# Minibinder design against a Sphingomonas Uma2 family endonuclease

Target sequence: MSPQHRPQGYLKDELAYRLRRKLKDRETPLHVATEQSVAILPHSEPQPDIILTTEPRGAGAIPVDSVALVVEVSASTLRFDLEDKARMYAAAGVPEYWVADVNARIIHRLWTPKGETYAERREGAFGEPIAAAAISGLAVETAGL

Starting minibinder: SDEERFRRLAREAERAIEAFARSGDERDRERASDLLDELEDLFVEIRDRPGADPALVERLLREYRRLTRAYFRAYDAYVEARQ

Predicted starting complex, target first:
């Protein structure tokens, strides 16, 4: 009897690494932050797994208007990540939001925030390149995840 | 002074971003990006100095944010034009 799932932490680490590599190749002032909060006024400071931001490196909460992409790696909280968190990020104006579904092995991509919803949504399977819609030219390889 | 160093580099970065926005050339994009990287490094140095003036840090951060937003507007147009 063998579990076939990758640990949530490993997927988070690998996605962050691959995004960092792709940003370095593009020589862009965007960078990946992990383990940091996003300041969503008036009272929310969520700590998403992965953030792509223009905020200078350092401590403290990242202003939401500097955020280009938020990625959540989801195992047991998928409904909350796709509903409550998606509404929060859309209302805050985060241009694009990904939920990497550990169990189904797909990435839900949501973009074009309109009020409390994202107007666009697509799924991509692990193993295929996943392109960011709001960051022109950025695609991350997911083979081997 | 630290503020004078930052302002000089920020003006250089701003001119590079404007040149990139006008030309759409890869060389101009690279120069603008490099200058923004240098500006971030300088900002971090100033912010992390013991006794850093919070009002100065806030002014410099606001300027840095303004310049990065301008760069990404030009960058999106640059990528779109090459499709």
């Amino acid at each position: 009897m063998s579990p076939q799932h990758r640990p949530q932490g490993y997927l988070k680490d690998e996605l962050a690494y691959r995004l960092r590599r792709k940003l370095k190749d593009r020589e862009t002032p965007l960078h990946v932050a992990t383990e940091q909060s996003v300041a969503i006024l008036p009272h929310s400071e969520p700590q998403p797994d992965i953030i792509l931001t223009t905020e200078p490196r350092g401590a403290g909460a990242i202003p939401v208007d500097s955020v280009a992409l938020v990625v959540e790696v989801s195992a047991s909280t998928l409904r909350f990540d796709l509903e409550d968190k998606a509404r929060m990020y859309a209302a805050a104006g985060v241009p694009e939001y990904w939920v990497a579904d550990v169990n189904a092995r797909i990435i839900h991509r949501l973009w074009t925030p309109k009020g409390e919803t994202y107007a666009e949504r697509r799924e991509g399977a692990f193993g295929e390149p996943i392109a960011a819609a709001a960051i022109s030219g950025l695609a991350v390889e997911t083979a081997g995840l | 002074s630290d503020e004078e160093r930052f302002r000089r580099l920020a003006r250089e970065a701003e001119r590079a971003i404007e040149a990139f926005a006008r030309s759409g050339d890869e060389r101009d994009r690279e120069r603008a990006s490099d200058l923004l990287d240098e500006l971030e490094d300088l900002f971090v140095e100033i912010r992390d100095r013991p006794g850093a003036d919070p009002a100065l840090v806030e002014r410099l951060l606001r300027e840095y944010r303004r310049l990065t937003r301008a760069y990404f507007r030009a960058y999106d147009a640059y990528v779109e034009a090459r499709q």

All structures and binding changes described here are computational predictions, not experimental observations.

## Binder position 75 and the target's S136 loop

Once Y75H is in the sequence, predicted affinity is much higher. The original tyrosine, on binder helix 3, only grazes the target's R26 and S136. Histidine settles against target I135 and S136 and hydrogen-bonds to the S136 backbone, which suggests that a compact polar ring suits this loop. On helix 2, binder S33 gains contact with target E27 and T28, while binder F72 loses contact with target P29. This mutant becomes the parent sequence, the best design so far and the basis for further substitutions.

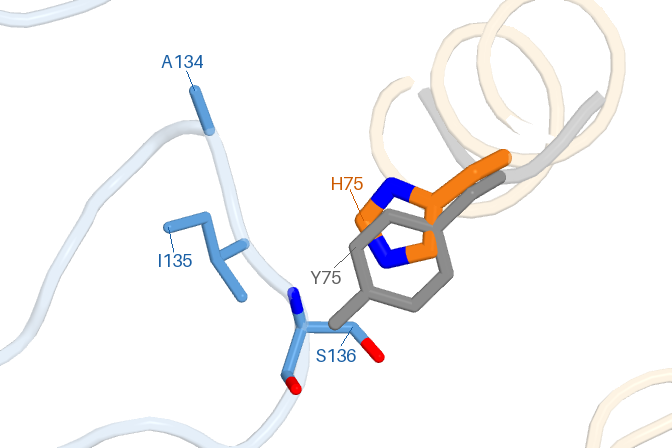
Y75H near target A134, I135 and S136, with the old binder overlaid on the new pose, the old side chain in gray, the new one in orange and target residues in blue. Each close-up shows one of several predicted models, with close polar atoms joined by dashes; the text follows the consensus of the predictions, so the two can differ.

## Helix 2 and the target's R26 and R57 loops

If E26P/E40Q/L61F is introduced, the predicted verdict for binding is severe impairment, and the binder cannot be placed reliably. In the parent sequence, binder E26 forms a salt bridge with target R26. Binder E40 forms another with target R57, hydrogen-bonds to target H31 and touches target P56, as does binder L61. The mutant removes both negative charges, puts a proline into helix 2 and enlarges residue 61. Any of these could be responsible, and none is kept.

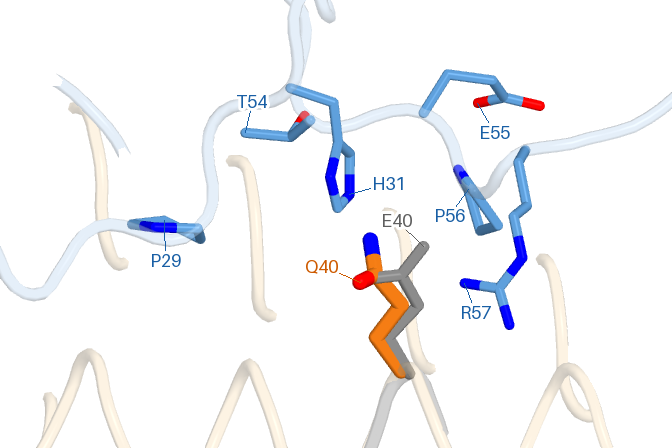
E40Q near target P29, H31 and T54 to R57, with the mutant overlaid on the parent's pose.

R29H, compared with the parent sequence, is predicted to reduce affinity for the target. Binder R29 hydrogen-bonds to the backbone of target E27, despite lying near the positive charge of target R26. Histidine makes only a glancing contact with target S136, and binder S33 loses its contact with target T28. The shorter side chain probably cannot span the gap, so the parent keeps arginine.

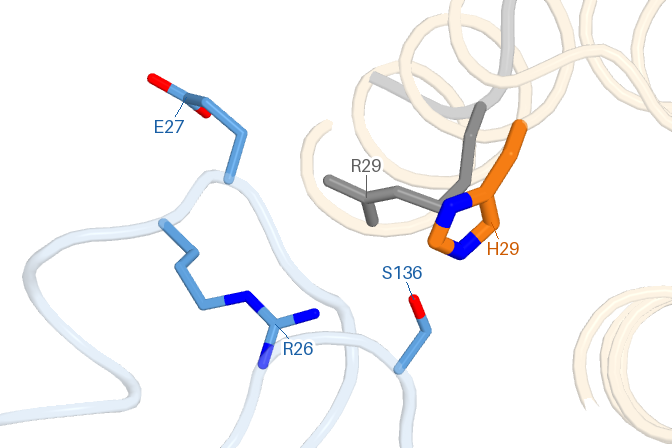
R29H with target R26, E27 and S136.

Introducing R47Y into the binder greatly decreases its predicted affinity and leaves no dependable binding arrangement. R47, on helix 2, donates a hydrogen bond to the backbone of target R57. A bulky, stiff tyrosine may be unable to approach that loop as a flexible side chain can. The substitution is dropped.

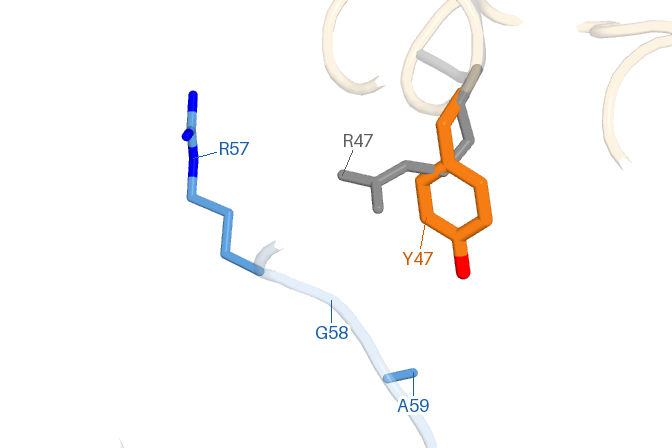
R47Y near target R57, G58 and A59, with the mutant overlaid on the parent's pose.

With R29S, modelled binding worsens sharply. Serine gives up the arginine's bond to the target E27 backbone and finds no lasting partner. The damage spreads, as binder E40 loses target H31 and binder H75 loses its hydrogen bond to target S136. A long side chain at position 29 seems to help seat the whole binder, and R29 stays.

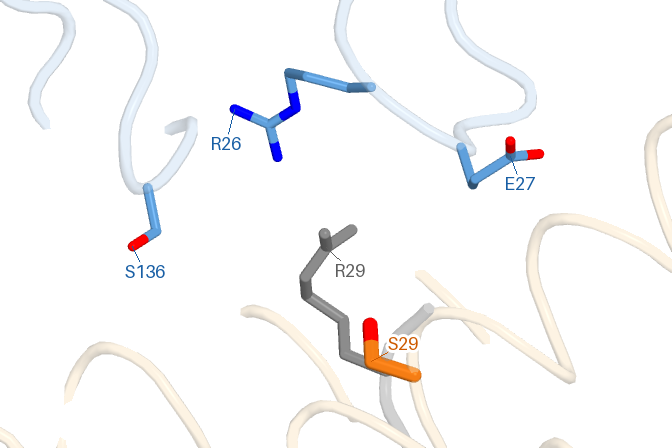
R29S with target R26, E27 and S136.

Once E30R is in the sequence, predicted affinity is lower. An arginine on helix 2 might seem a natural partner for the target's acidic E27, but it only brushes that residue, whereas the original glutamate rests against it. Binder S33 also loses contact with target E27 and T28. Close fit appears to count for more than charge here, and the mutant is set aside.

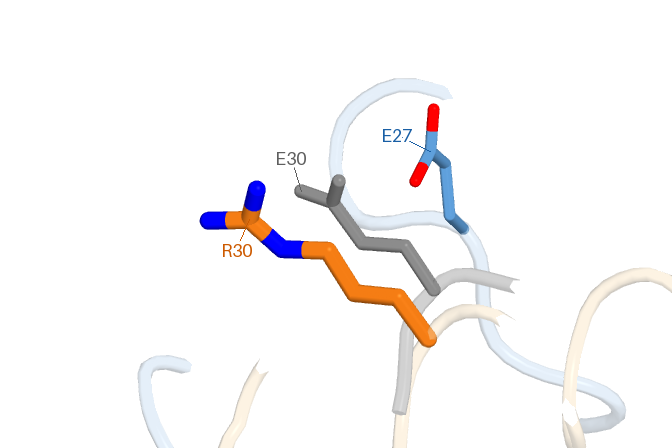
E30R with target E27.

## The binding face of helix 3

If H75L is introduced, the predicted verdict is severe impairment, with no trustworthy placement of the binder. Leucine could in principle offer a hydrophobic surface to target I135, but it lacks the histidine's flat ring and cannot hydrogen-bond to the target S136 backbone through its side chain. Either loss may matter. H75 is retained.

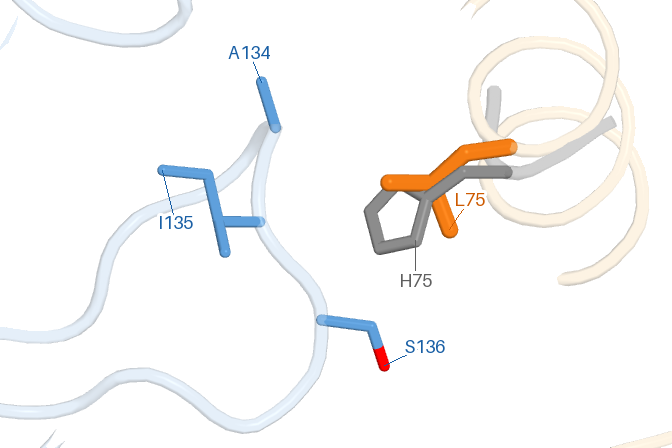
H75L with target A134, I135 and S136.

Y71L, compared with the parent sequence, is predicted to reduce affinity greatly. Like the tyrosine, leucine touches target P29, but the binder shifts position. Helix 3 picks up contacts with target R26, I135 and S136, while binder S33 comes away from target E27 and T28. Aromatic rings stack well on proline, and the tyrosine's broad face probably sets the binder's orientation. The parent is unchanged.

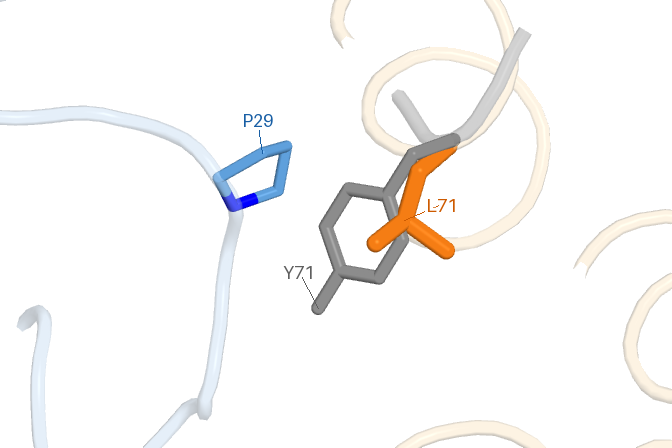
Y71L and target P29, with the old binder overlaid on the new pose.

Introducing L61N into the binder sharply decreases its predicted affinity, and no convincing complex emerges. Binder L61 lies against target P56, as do binder F43 and Y64. Asparagine puts a polar amide into this hydrophobic cluster, where it would probably shed water without gaining a partner. Leucine stays.

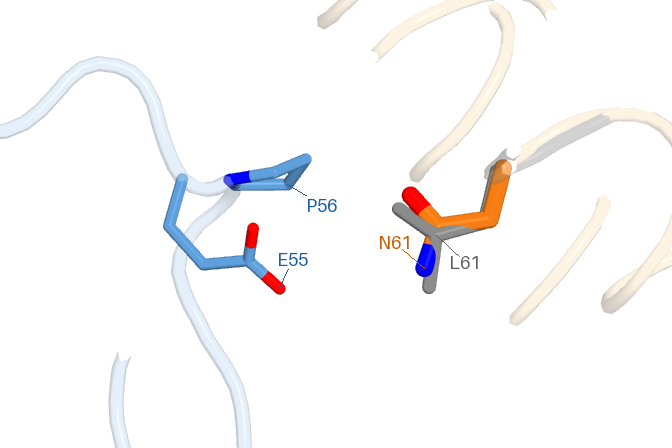
L61N near target E55 and P56, with the mutant overlaid on the parent's pose.

With T68N, modelled binding again worsens greatly, and the binder's position becomes uncertain. Binder T68 sits against target T54. Asparagine is similar in size but lacks threonine's branching and methyl group, so it likely fits this close contact poorly. It is not adopted.

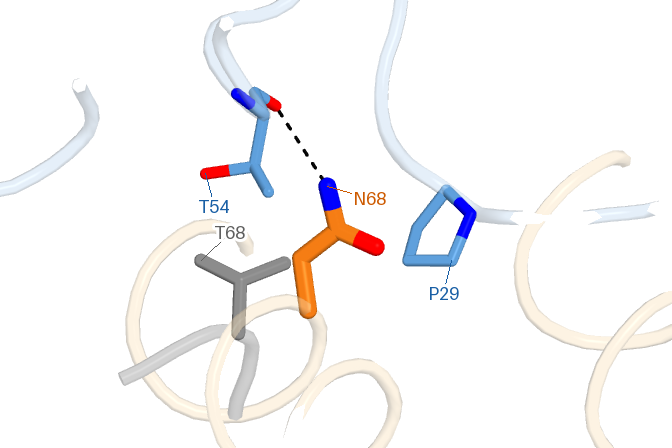
T68N with target P29 and T54.

Once Y71T is in the sequence, predicted affinity is much lower. Threonine still reaches target P29, but the binder moves. Binder H75 now touches target T28, while binder R29, E30 and S33 each lose an interaction with target E27 or T28. As with leucine, merely touching the proline seems insufficient to hold helix 2 in place, so Y71 remains.

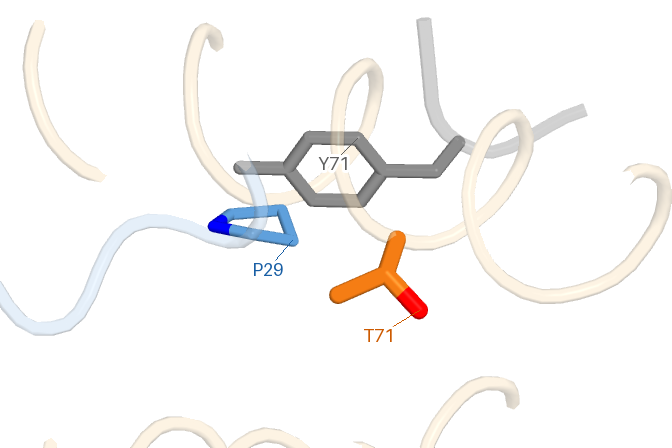
Y71T with target P29.

## Between target P29 and P56

If E40Q is introduced alone, the predicted verdict for binding is improvement. Glutamine keeps the contact with target P56, replaces the salt bridge to target R57 with a hydrogen bond, and trades target H31 for a bond to the backbone of target P29. Binder D37 comes to rest along target E27 to P29, although binder R29, E30 and S33 lose interactions with E27.

Unlike a carboxylate, an amide can donate a hydrogen bond to a backbone carbonyl, and it may be easier to bury between two prolines. The earlier failure of E26P/E40Q/L61F therefore probably involves one or both of the other substitutions. The E40Q mutant becomes the parent sequence.

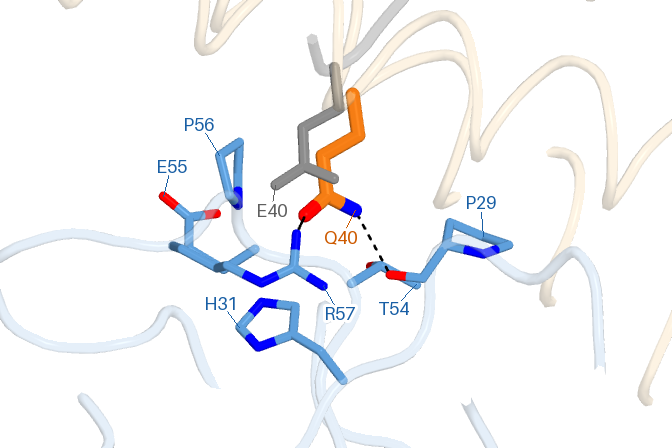
E40Q with target P29, H31 and T54 to R57.

## The edges of the interface

R29S/V79F/Q83F, compared with the new parent sequence, is predicted to reduce affinity. Binder V79 rests on target A134, whereas phenylalanine there only skims target T112. At the binder's C-terminus, F83 loses the glutamine's faint contact with target W111, and S29 again has no stable partner. Binder H75 also loses interactions along target A134 to S136. R29S was harmful alone, so the phenylalanines cannot be judged separately. All three are discarded.

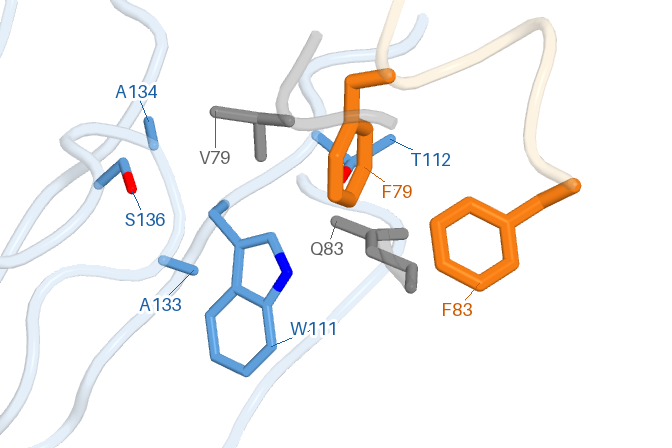
V79F and Q83F with target W111, T112, A133, A134 and S136.

Introducing R47K into the binder decreases its predicted affinity. Lysine preserves both the positive charge and the hydrogen bond to the target R57 backbone, and binder Q40 even gains a bond to the backbone of target T54. The contacts do not explain the decline. The parent keeps R47.

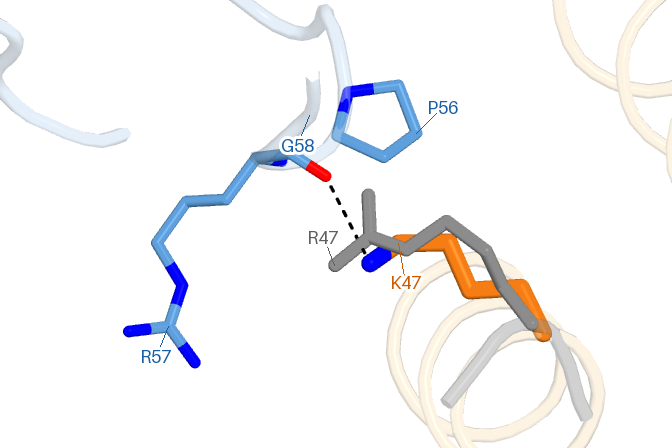
R47K with target P56, R57 and G58.

With D76F, modelled binding holds about level. The aspartate, on helix 3, has no consistent target partner. Phenylalanine reaches target P95, and binder Q40 bonds to the target T54 backbone. Extra hydrophobic contact at this rim apparently adds little, and it is not carried forward.

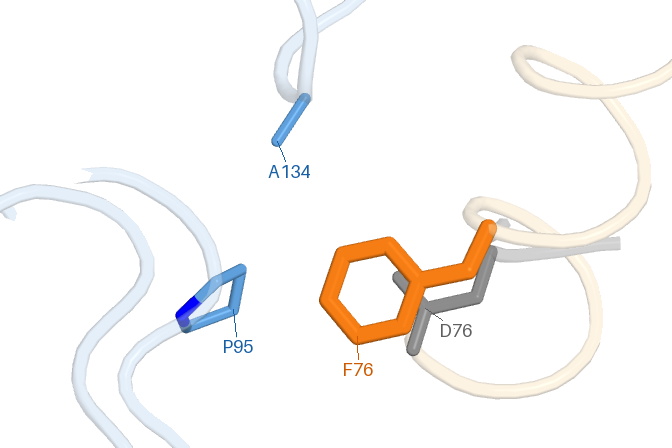
D76F with target P95 and A134.

## Around target E27, S66 and S136

Once D34R/R47Q/F72L is in the sequence, predicted affinity is higher. Binder residue 34 still touches target E27, but arginine removes the pairing of two negative charges. Binder Q47 maintains the bond to the target R57 backbone without bringing a positive charge to that arginine. Binder L72 keeps the phenylalanine's contacts with target T54 and S66 and gives up target A68.

Binder R29, E30 and S33 regain interactions with target E27, while S33 loses its bond to that residue's backbone and binder D37 withdraws from target E27 and T28. Reduced charge repulsion is a plausible explanation, but no single substitution can be credited. All three enter the parent sequence.

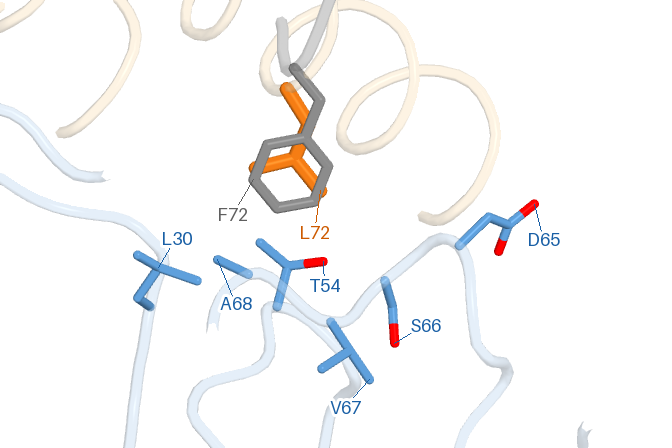
F72L with target L30, T54 and D65 to A68.

If R29M/E30R/D37A is introduced, the predicted verdict is essentially no change. Binder M29 exchanges the bond to target E27 for contact with target S136, binder R30 loses touch with E27, and binder A37 meets target T28, where the aspartate had no regular partner. Binder S33 and Q40 gain hydrogen bonds to the target backbone, but S33 loses its packing against target E27 and T28, and binder Y71 leaves target P29. Gains and losses may cancel, and methionine's length may help it stand in for arginine. The parent is retained.

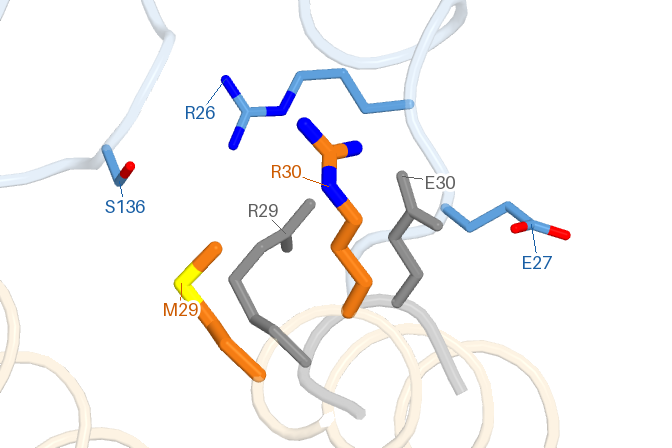
R29M and E30R with target R26, E27 and S136.

The reversion H75Y, compared with the parent sequence, is predicted to reduce affinity. This time tyrosine does touch target I135 and hydrogen-bond to the target S136 backbone, but both it and binder Y78 lose their packing against S136. Histidine's advantage thus seems to involve its compact fit as well as the hydrogen bond, and H75 stays.

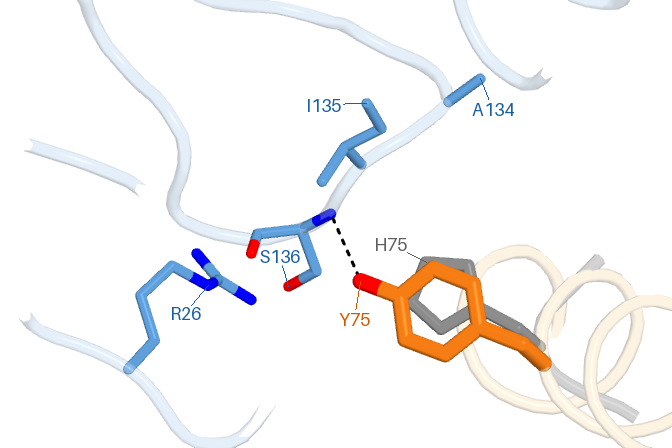
H75Y with target R26, A134, I135 and S136.

## The resulting complex

The best design carries D34R/E40Q/R47Q/F72L/Y75H. It is predicted to bind much better than the starting minibinder, and its interface is modelled with confidence.

Final sequence: SDEERFRRLAREAERAIEAFARSGDERDRERASRLLDELQDLFVEIQDRPGADPALVERLLREYRRLTRAYLRAHDAYVEARQ

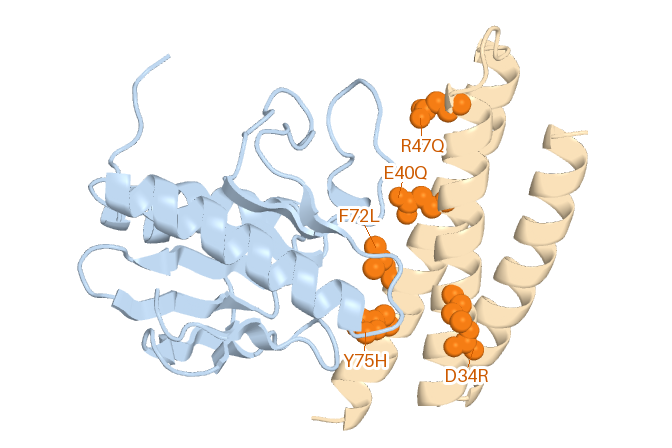
The whole final complex, with the target in pale blue, the binder in pale orange and side chains that differ from the start as orange spheres.

## What the target wants from a binder

The predictions favor a snug, largely nonpolar core over the target's P29, T54 and P56. On the binder, this means the aromatic Y71 beside L36 at target P29, T68 against target T54, and L61 with F43 and Y64 around target P56. Between the two prolines, binder position 40 does better with neutral glutamine than with glutamate.

Around that core, the predictions favor side chains that fit the target's loops and reach their backbone. Histidine at binder position 75 has the clearest support, outperforming tyrosine and leucine at target I135 and S136. Position 29 appears to need a long side chain such as arginine, and position 47 suits arginine or glutamine at target R57. R34, Q47 and L72 are supported only as a set.

The changes to avoid, by these predictions, are asparagine at binder position 61 or 68, smaller nonaromatic residues at 71, serine or histidine at 29, and tyrosine or lysine at 47. Neither an opposite charge at position 30 nor an added aromatic ring at 76 is expected to improve binding by itself.